Researcher: A histidine sits in a loop at an otherwise helical site on our target, an anti-sigma factor antagonist from Rhodobacterales.

The target sequence is MKLETERHGDLLLVRVQEPRLDAALAIRFKDALRALAAEGTPRVLLDLEQVGFLDSSGLGALVAVMKYLQPARTLELACLSPGVERVFALTHMGRVFTVHETVAAARAGGGEADTAPAPPQSDPGPAPA

The starting 76-residue minibinder is GFTIEEIIEKFLRILFKNPGDKTFREFIEEFKREIPDISPEYRRIIDEVLKDFDLDDPSIGAFLGFYIKLLKRLRQ

Backbone model:
């Protein structure tokens, strides 16, 4: 699995150099990110510019890594392709992940002001029933 | 009844509430408890989509695969 890493103070930038995050790579990606995150930076930023395809297994790996890092550390994303963006729109994962348009934006300010870096722990959402 | 938006909110809450190694079966049981008054039509769609999944699969990817298929079915 091809990942390039750069450390920028409290941010670990991880460039995913794979065209697809799917069932073939999901376990290796999850294991690789968990190993990289053991270095202890408070922010882990995935640059997904090269990733054109994401399925449920790839999305599951992203969610699993985010949950592994919480609450002390965040998983943030940058440069979503149109194909990945469609999956995030369908699944409403933009409510869950901090997503930046560019790596530069993520480094300058920590992301979009209206996007929470972690899901609320205690929120049941609107109370049904 | 539940709207599609309410179903989405319940699914995401369950997905992020559980820190451990829950099976797909355990996730689905909790999801169904959060939607007790779901319409018979939506219940049938849920049950039809579930047939494609191994309920003993412990992966979050299986749960998300179900979620993606369910959302596509509910919107069409």

Modeller: That is the target's His92. All structures and outcomes here are computed, with no experimental check. Mutated residues are always the binder's, and their contact partners the target's. Each step is compared with the parent, the best design so far.

Researcher: What about Phe16→Thr, Leu71→Phe and Arg75→Leu? Phe16 lies against Val63, Met66, Lys67 and Val96, Leu71 meets Leu90, and Arg75 hydrogen-bonds to His92.

Modeller: They are predicted to impair binding severely. No reliable pose emerges, perhaps because both of the binder's contact helices, 1 and 4, change together.

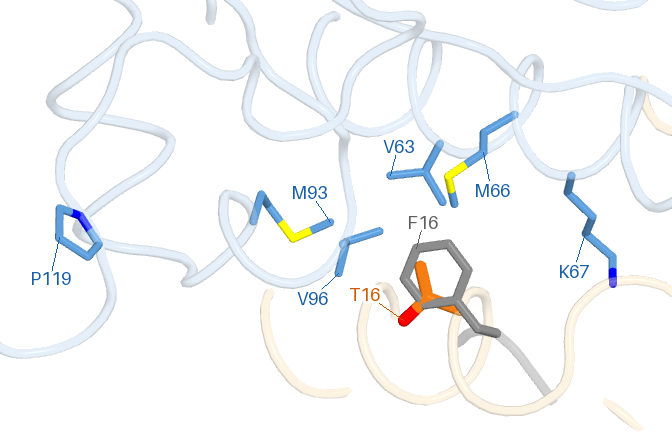
Phe16→Thr near Val63, Met66, Lys67 and Val96, with the old side chain gray, the new orange and target residues blue. The close-ups each come from a single predicted structure, whose polar contacts are dashed; the text counts only contacts that most of the models share.

Researcher: And Glu5→Tyr, Ile60→Val and Leu64→Val? Glu5 forms a salt bridge with Arg95, Ile60 touches Val63, Ala64 and Lys67, and Leu64 touches Leu59.

Modeller: Affinity is expected to fall sharply, with no dependable placement. Tyrosine lacks the charge, and the valines may be too short.

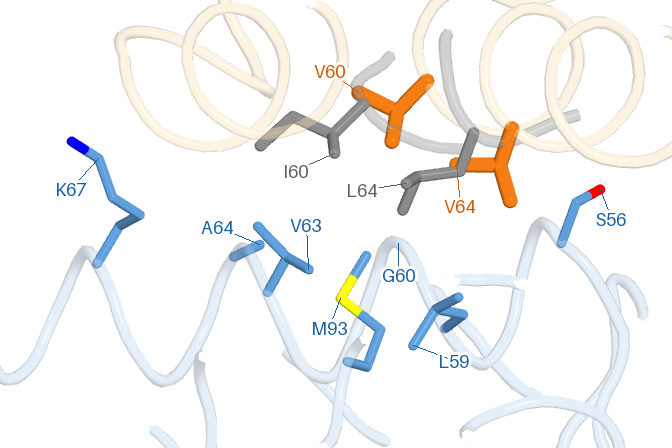
Leu64→Val and Ile60→Val near Leu59, Val63 and Ala64.

Researcher: Next come Glu5→Ala, Glu9→Gln and Leu12→Lys on helix 1. Glu5 pairs with Arg95, Glu9 grazes it, and Leu12 covers Met93 and Val96.

Modeller: This is predicted to impair binding. Lys12 touches His92 and Val96 and hydrogen-bonds to the His92 backbone, but leaves Met93. Losing both acids near Arg95 while adding positive charge probably hurts.

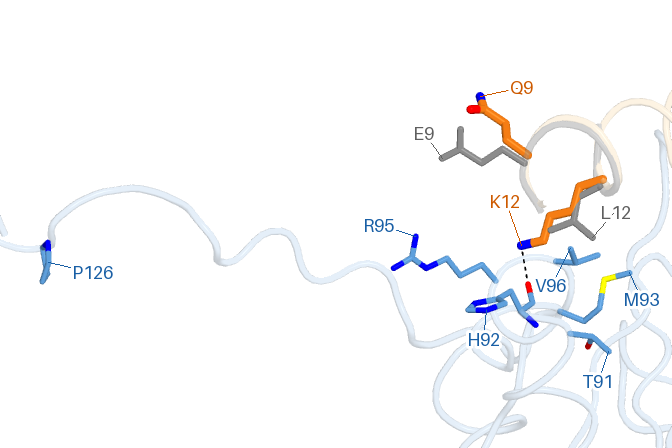
Leu12→Lys and Glu9→Gln near His92, Arg95 and Val96.

Researcher: What of Leu12→Ile, Phe16→Val, Phe24→Leu and Arg75→Lys? Leu12 and Phe16 share Val96, Arg75 bonds to His92, and Phe24, on helix 2, has no steady partner.

Modeller: They are expected to enhance affinity greatly, giving a new parent. Ile12 spans His92, Arg95 and Val96, and the binder's Leu15 gains Met93. Val16 has only a backbone hydrogen bond to Lys67, while Lys75 brushes Leu90 and His92. The branched side chains may seat helix 1 better, though no single mutation can take the credit.

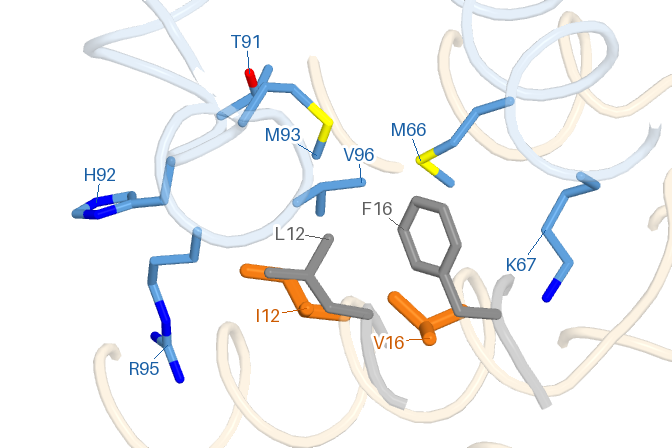
Leu12→Ile and Phe16→Val near Lys67, His92, Arg95 and Val96.

Researcher: From there, Val16→Phe, Ile46→Phe and Ile60→Glu? Val16 has that backbone bond, Ile60 touches Gly60 and Val63, and Ile46, on helix 3, touches no target residue consistently.

Modeller: The set is expected to reduce affinity. Phe16 regains its old contacts and Glu60 pairs with Lys67, but Ile12 loses His92 and Arg95, and Leu15 loses Met93. The ring may displace helix 1.

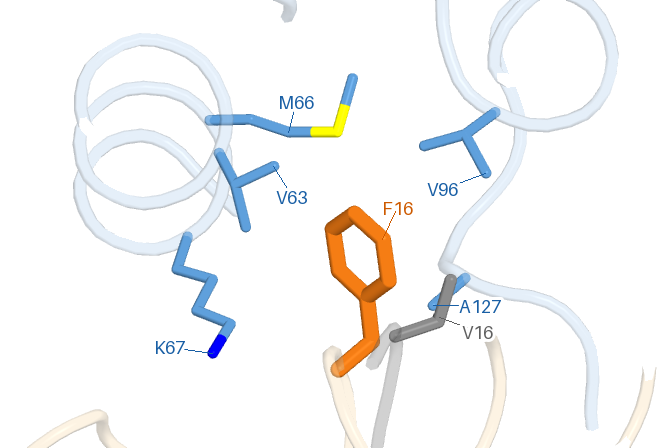
Val16→Phe near Val63, Met66, Lys67 and Val96.

Researcher: Suppose Val16→Phe comes with Ile12→Leu and Leu50→Ala. Val16 bonds to Lys67, Ile12 spans His92, Arg95 and Val96, and Leu50 is off the interface.

Modeller: Binding is predicted to suffer. Phe16 packs broadly, yet Leu12 keeps only Val96, and Leu15 loses Met93. This suggests the parent's Ile12 and Val16 fit better.

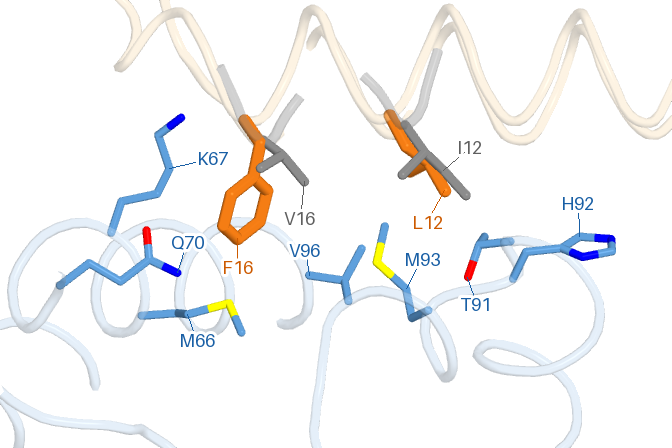
Ile12→Leu and Val16→Phe near Met66, His92 and Val96.

Researcher: How about Pro19→Leu, Leu64→Gly, Tyr67→Phe and Leu71→Ala? Pro19, in a loop, has no steady partner. Leu64 meets Leu59, Leu71 meets Leu90, and Tyr67 rests on Thr91, hydrogen-bonding to its backbone.

Modeller: They are predicted to impair binding greatly, leaving no trustworthy pose. Helix 4 gives up a hydroxyl and much nonpolar surface, and glycine may destabilize it.

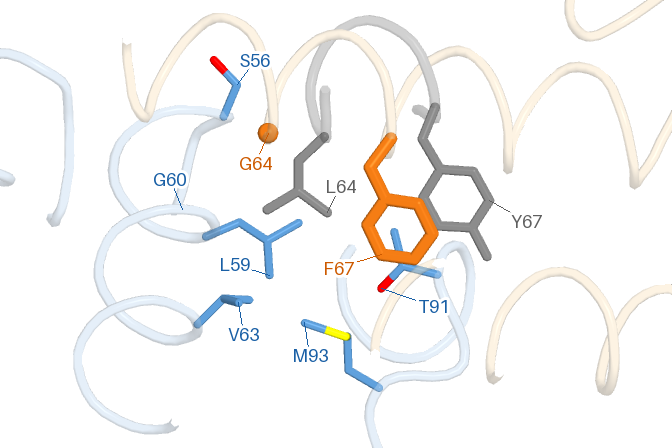
Tyr67→Phe and Leu64→Gly near Leu59 and Thr91.

Researcher: And Val16→Phe, Pro36→Ser, Leu64→Met and Tyr67→Leu? Val16 bonds to Lys67, Leu64 touches Leu59, Tyr67 bonds to Thr91, and Pro36 is off the interface.

Modeller: A large drop in affinity is expected. Met64 reaches Ser56, Leu59 and Met93, and Phe16 packs as before, but Leu67 touches Thr91 without the hydrogen bond. Glu5 loses Arg95, and Ile12 trades His92 and Arg95 for Met93. Those losses probably outweigh the added packing.

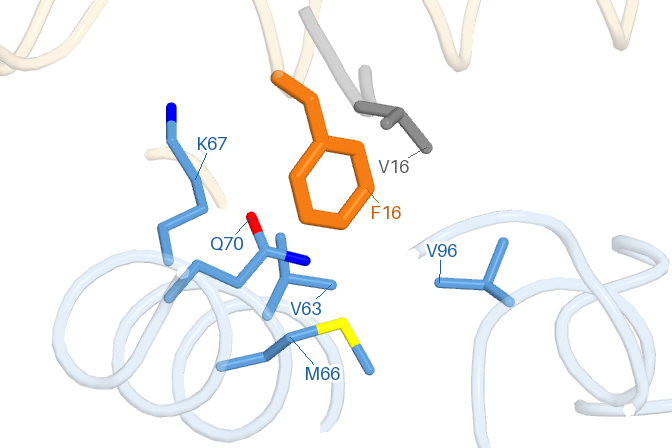
Val16→Phe near Val63, Met66, Lys67 and Val96.

Researcher: Helix 4 now takes Gly61→His, Leu64→Ile and Ile68→Tyr. Gly61 has a backbone bond to Ser56, Leu64 touches Leu59, and Ile68 touches Ser56 and Thr91.

Modeller: That is predicted to impair binding. His61 meets Gly60 and Ala61, Ile64 adds Gly60 and Val63, and Tyr68 adds Leu90. However, the Gly61 bond and the Glu5 salt bridge disappear, so the extra bulk may shift the binder.

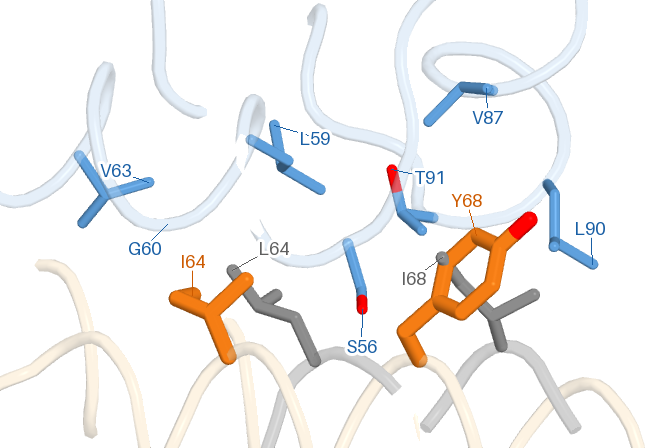
Leu64→Ile and Ile68→Tyr near Ser56, Leu59, Leu90 and Thr91.

Researcher: What follows from Glu9→Gln, Val16→Ile, Ile68→Leu and Leu71→Ala? Glu9 skims Arg95, Val16 bonds to Lys67, Ile68 meets Ser56 and Thr91, and Leu71 meets Leu90.

Modeller: These are expected to reduce affinity steeply, and the placement becomes uncertain. Three changes are chemically mild, so alanine's short reach toward Leu90 is one suspect.

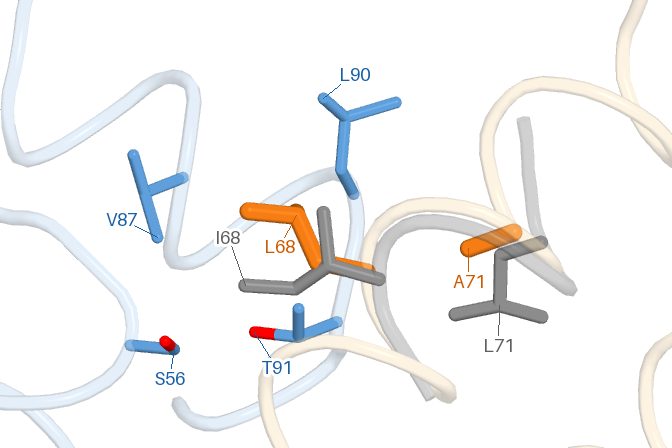
Ile68→Leu and Leu71→Ala near Ser56, Leu90 and Thr91.

Researcher: Then Ile8→Leu, Asn18→Leu and Lys75→Arg? Ile8 rests on His92, the loop residue Asn18 grazes Lys67, and Lys75 brushes Leu90 and His92.

Modeller: Predicted binding is much weaker. Leu8 keeps His92, Leu18 makes a backbone bond to Lys67, and Arg75 only skims Leu90. Glu5 and Ile12 both lose Arg95, and Leu15 loses Met93, which may be the cost, though the local contacts don't explain that shift.

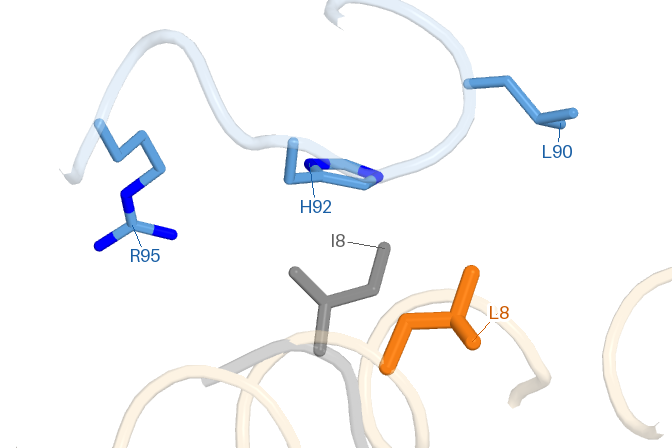
Ile8→Leu near His92 and Arg95.

Researcher: Consider Ile8→His, Ile12→Val and Lys72→Val. Both isoleucines touch His92, and Lys72 lies against Leu90.

Modeller: Together they are predicted to impair binding heavily, with no convincing pose. A polar ring and a shorter side chain may cover His92 poorly.

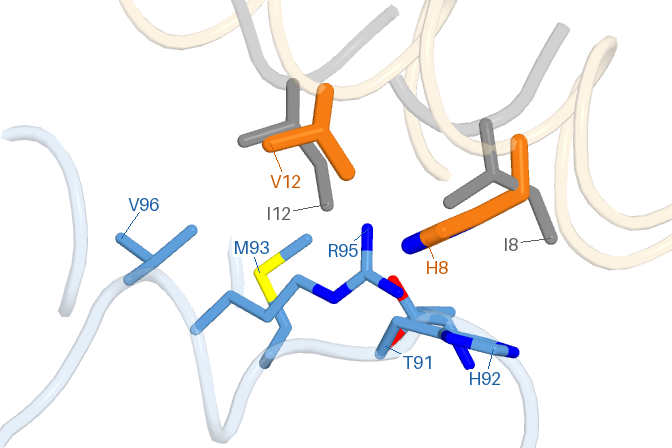
Ile12→Val and Ile8→His near His92, Arg95 and Val96.

Researcher: What about Glu5→Val, Glu9→Lys, Ile68→Leu and Lys75→Pro? The glutamates face Arg95, Ile68 touches Ser56 and Thr91, and Lys75 grazes Leu90 and His92.

Modeller: Expected affinity drops a long way, and no clear arrangement emerges. Lys9 could repel Arg95 just as the salt bridge goes, and proline may fray helix 4.

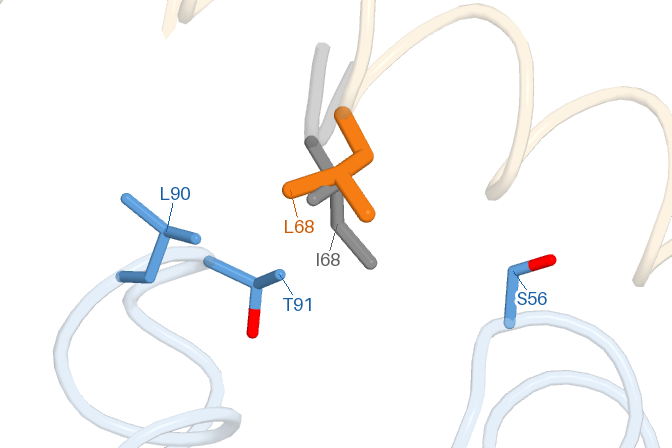
Ile68→Leu near Ser56, Leu90 and Thr91.

Researcher: And Glu9→Val, Leu15→Thr, Ile60→Pro and Leu71→Phe? Glu9 skims Arg95, Leu15 covers Val63 and Met93, Ile60 meets Gly60 and Val63, and Leu71 meets Leu90.

Modeller: They are predicted to impair binding strongly, without a reliable pose. Threonine and proline probably leave Val63 poorly covered.

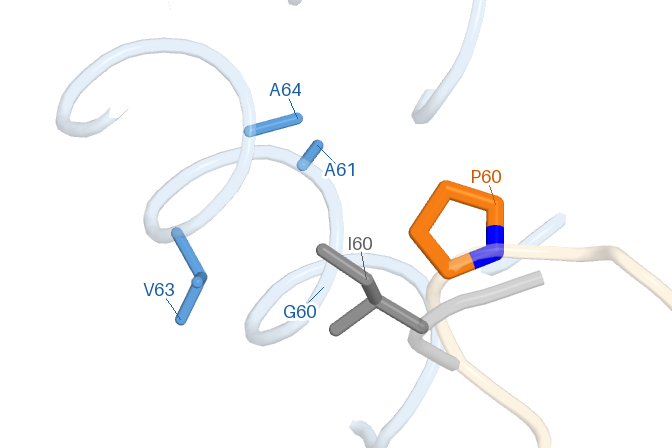
Ile60→Pro near Gly60, Val63 and Ala64, overlaid on the parent's pose.

Researcher: How do Ile8→Met, Leu15→Tyr and Leu71→Lys fare? The old residues touch, in turn, His92, Val63 with Met93, and Leu90.

Modeller: They are expected to reduce affinity markedly, and the docking is unresolved. Tyrosine may crowd its nonpolar patch, while lysine brings charge toward Leu90.

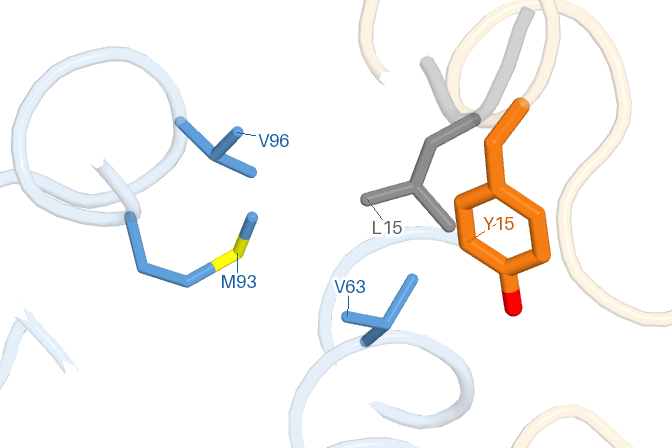
Leu15→Tyr near Val63, Met93 and Val96, overlaid on the parent's pose.

Researcher: Take Lys22→Val, Ile60→Glu and Leu64→Met. Lys22, in a loop, has no steady partner, Ile60 touches Gly60 and Val63, and Leu64 touches Leu59.

Modeller: This step is predicted to improve binding and becomes the parent. Glu60 lies along Gly60, Val63 and Ala64 and forms a salt bridge with Lys67. Flexible Met64 reaches Ser56, Leu59, Gly60 and Met93. Ile12 takes over Met93 from Leu15, and Val16 loses its backbone bond. Glu60 and Met64 each appeared in a losing set containing Phe16, so their value probably depends on context.

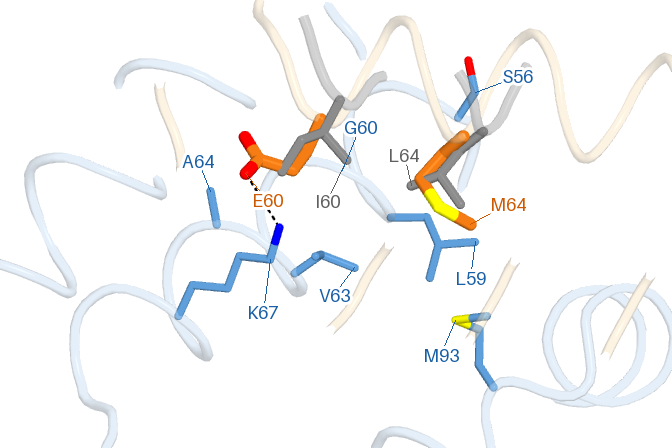
Ile60→Glu and Leu64→Met near Leu59, Val63, Lys67 and Met93.

Researcher: On that parent, Val16→Phe, Asn18→Leu and Ile46→Leu? Val16 now touches Val96, Asn18 has a backbone bond to Lys67, and Ile46 is off the interface.

Modeller: Lower affinity is expected. Phe16 meets Met66, Lys67, Gln70 and Val96, Leu18 keeps the bond, and new polar contacts form nearby. But Ile12 loses His92 and Met93, again suggesting that the ring unseats helix 1.

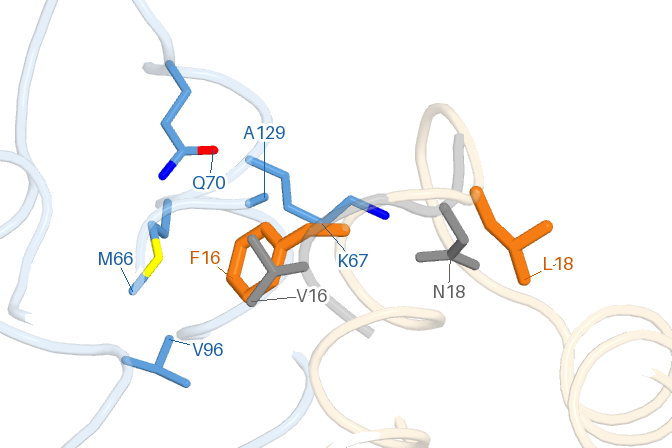
Val16→Phe and Asn18→Leu near Met66, Lys67, Gln70 and Val96.

Researcher: What of Leu15→Glu, Val16→Glu, Glu60→Ile and Lys75→Trp? Leu15 touches Val63 and bonds to Lys67 through the backbone, Val16 touches Val96, Glu60 pairs with Lys67, and Lys75 rests on Leu90.

Modeller: The set is predicted to impair binding drastically, with no credible pose. It removes a salt bridge and sets two charges against nonpolar surface, which is probably costly.

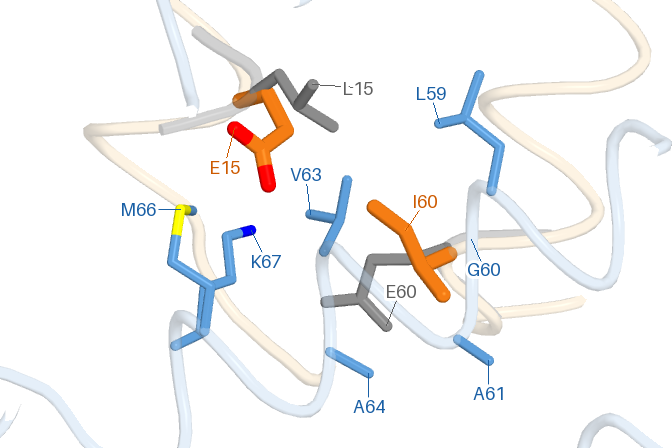
Glu60→Ile and Leu15→Glu near Val63 and Lys67, overlaid on the parent's pose.

Researcher: Which design comes out best overall?

Modeller: The one carrying Leu12→Ile, Phe16→Val, Lys22→Val, Phe24→Leu, Ile60→Glu, Leu64→Met and Arg75→Lys. It is predicted to bind far better than the start, with a confidently modelled interface.

Its sequence is GFTIEEIIEKFIRILVKNPGDVTLREFIEEFKREIPDISPEYRRIIDEVLKDFDLDDPSEGAFMGFYIKLLKRLKQ

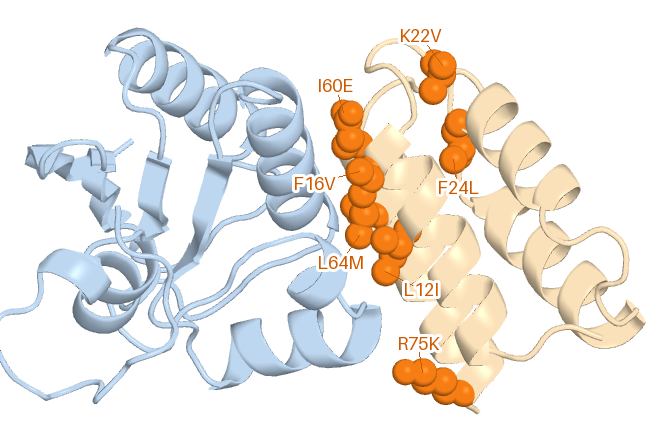
The final complex, with the target pale blue, the binder pale orange and side chains that differ from the start as orange spheres.

Researcher: So what does this target want from a binder?

Modeller: The predictions favor a nonpolar middle flanked by acids, with the binder's Glu5 pairing with the target's Arg95, and Glu60 with Lys67. On helix 1, they favor medium and small aliphatic side chains: Ile8 and Ile12 over His92, Leu15 on Val63, and Val16 on Val96. On helix 4, they favor flexible Met64 reaching Leu59 and Met93, Tyr67 hydrogen-bonding to Thr91, Ile68 beside Ser56, and Leu71 with two lysines against Leu90.

They disfavor returning a ring to binder position 16, placing charge at 12, 15 or 71, shrinking 64 or 71, and losing the Glu5 salt bridge. Since mutations always come in groups, each preference is an inference. Extra contacts at one position seem to count for little when helix 1 loses its hold around the target's His92 and Arg95.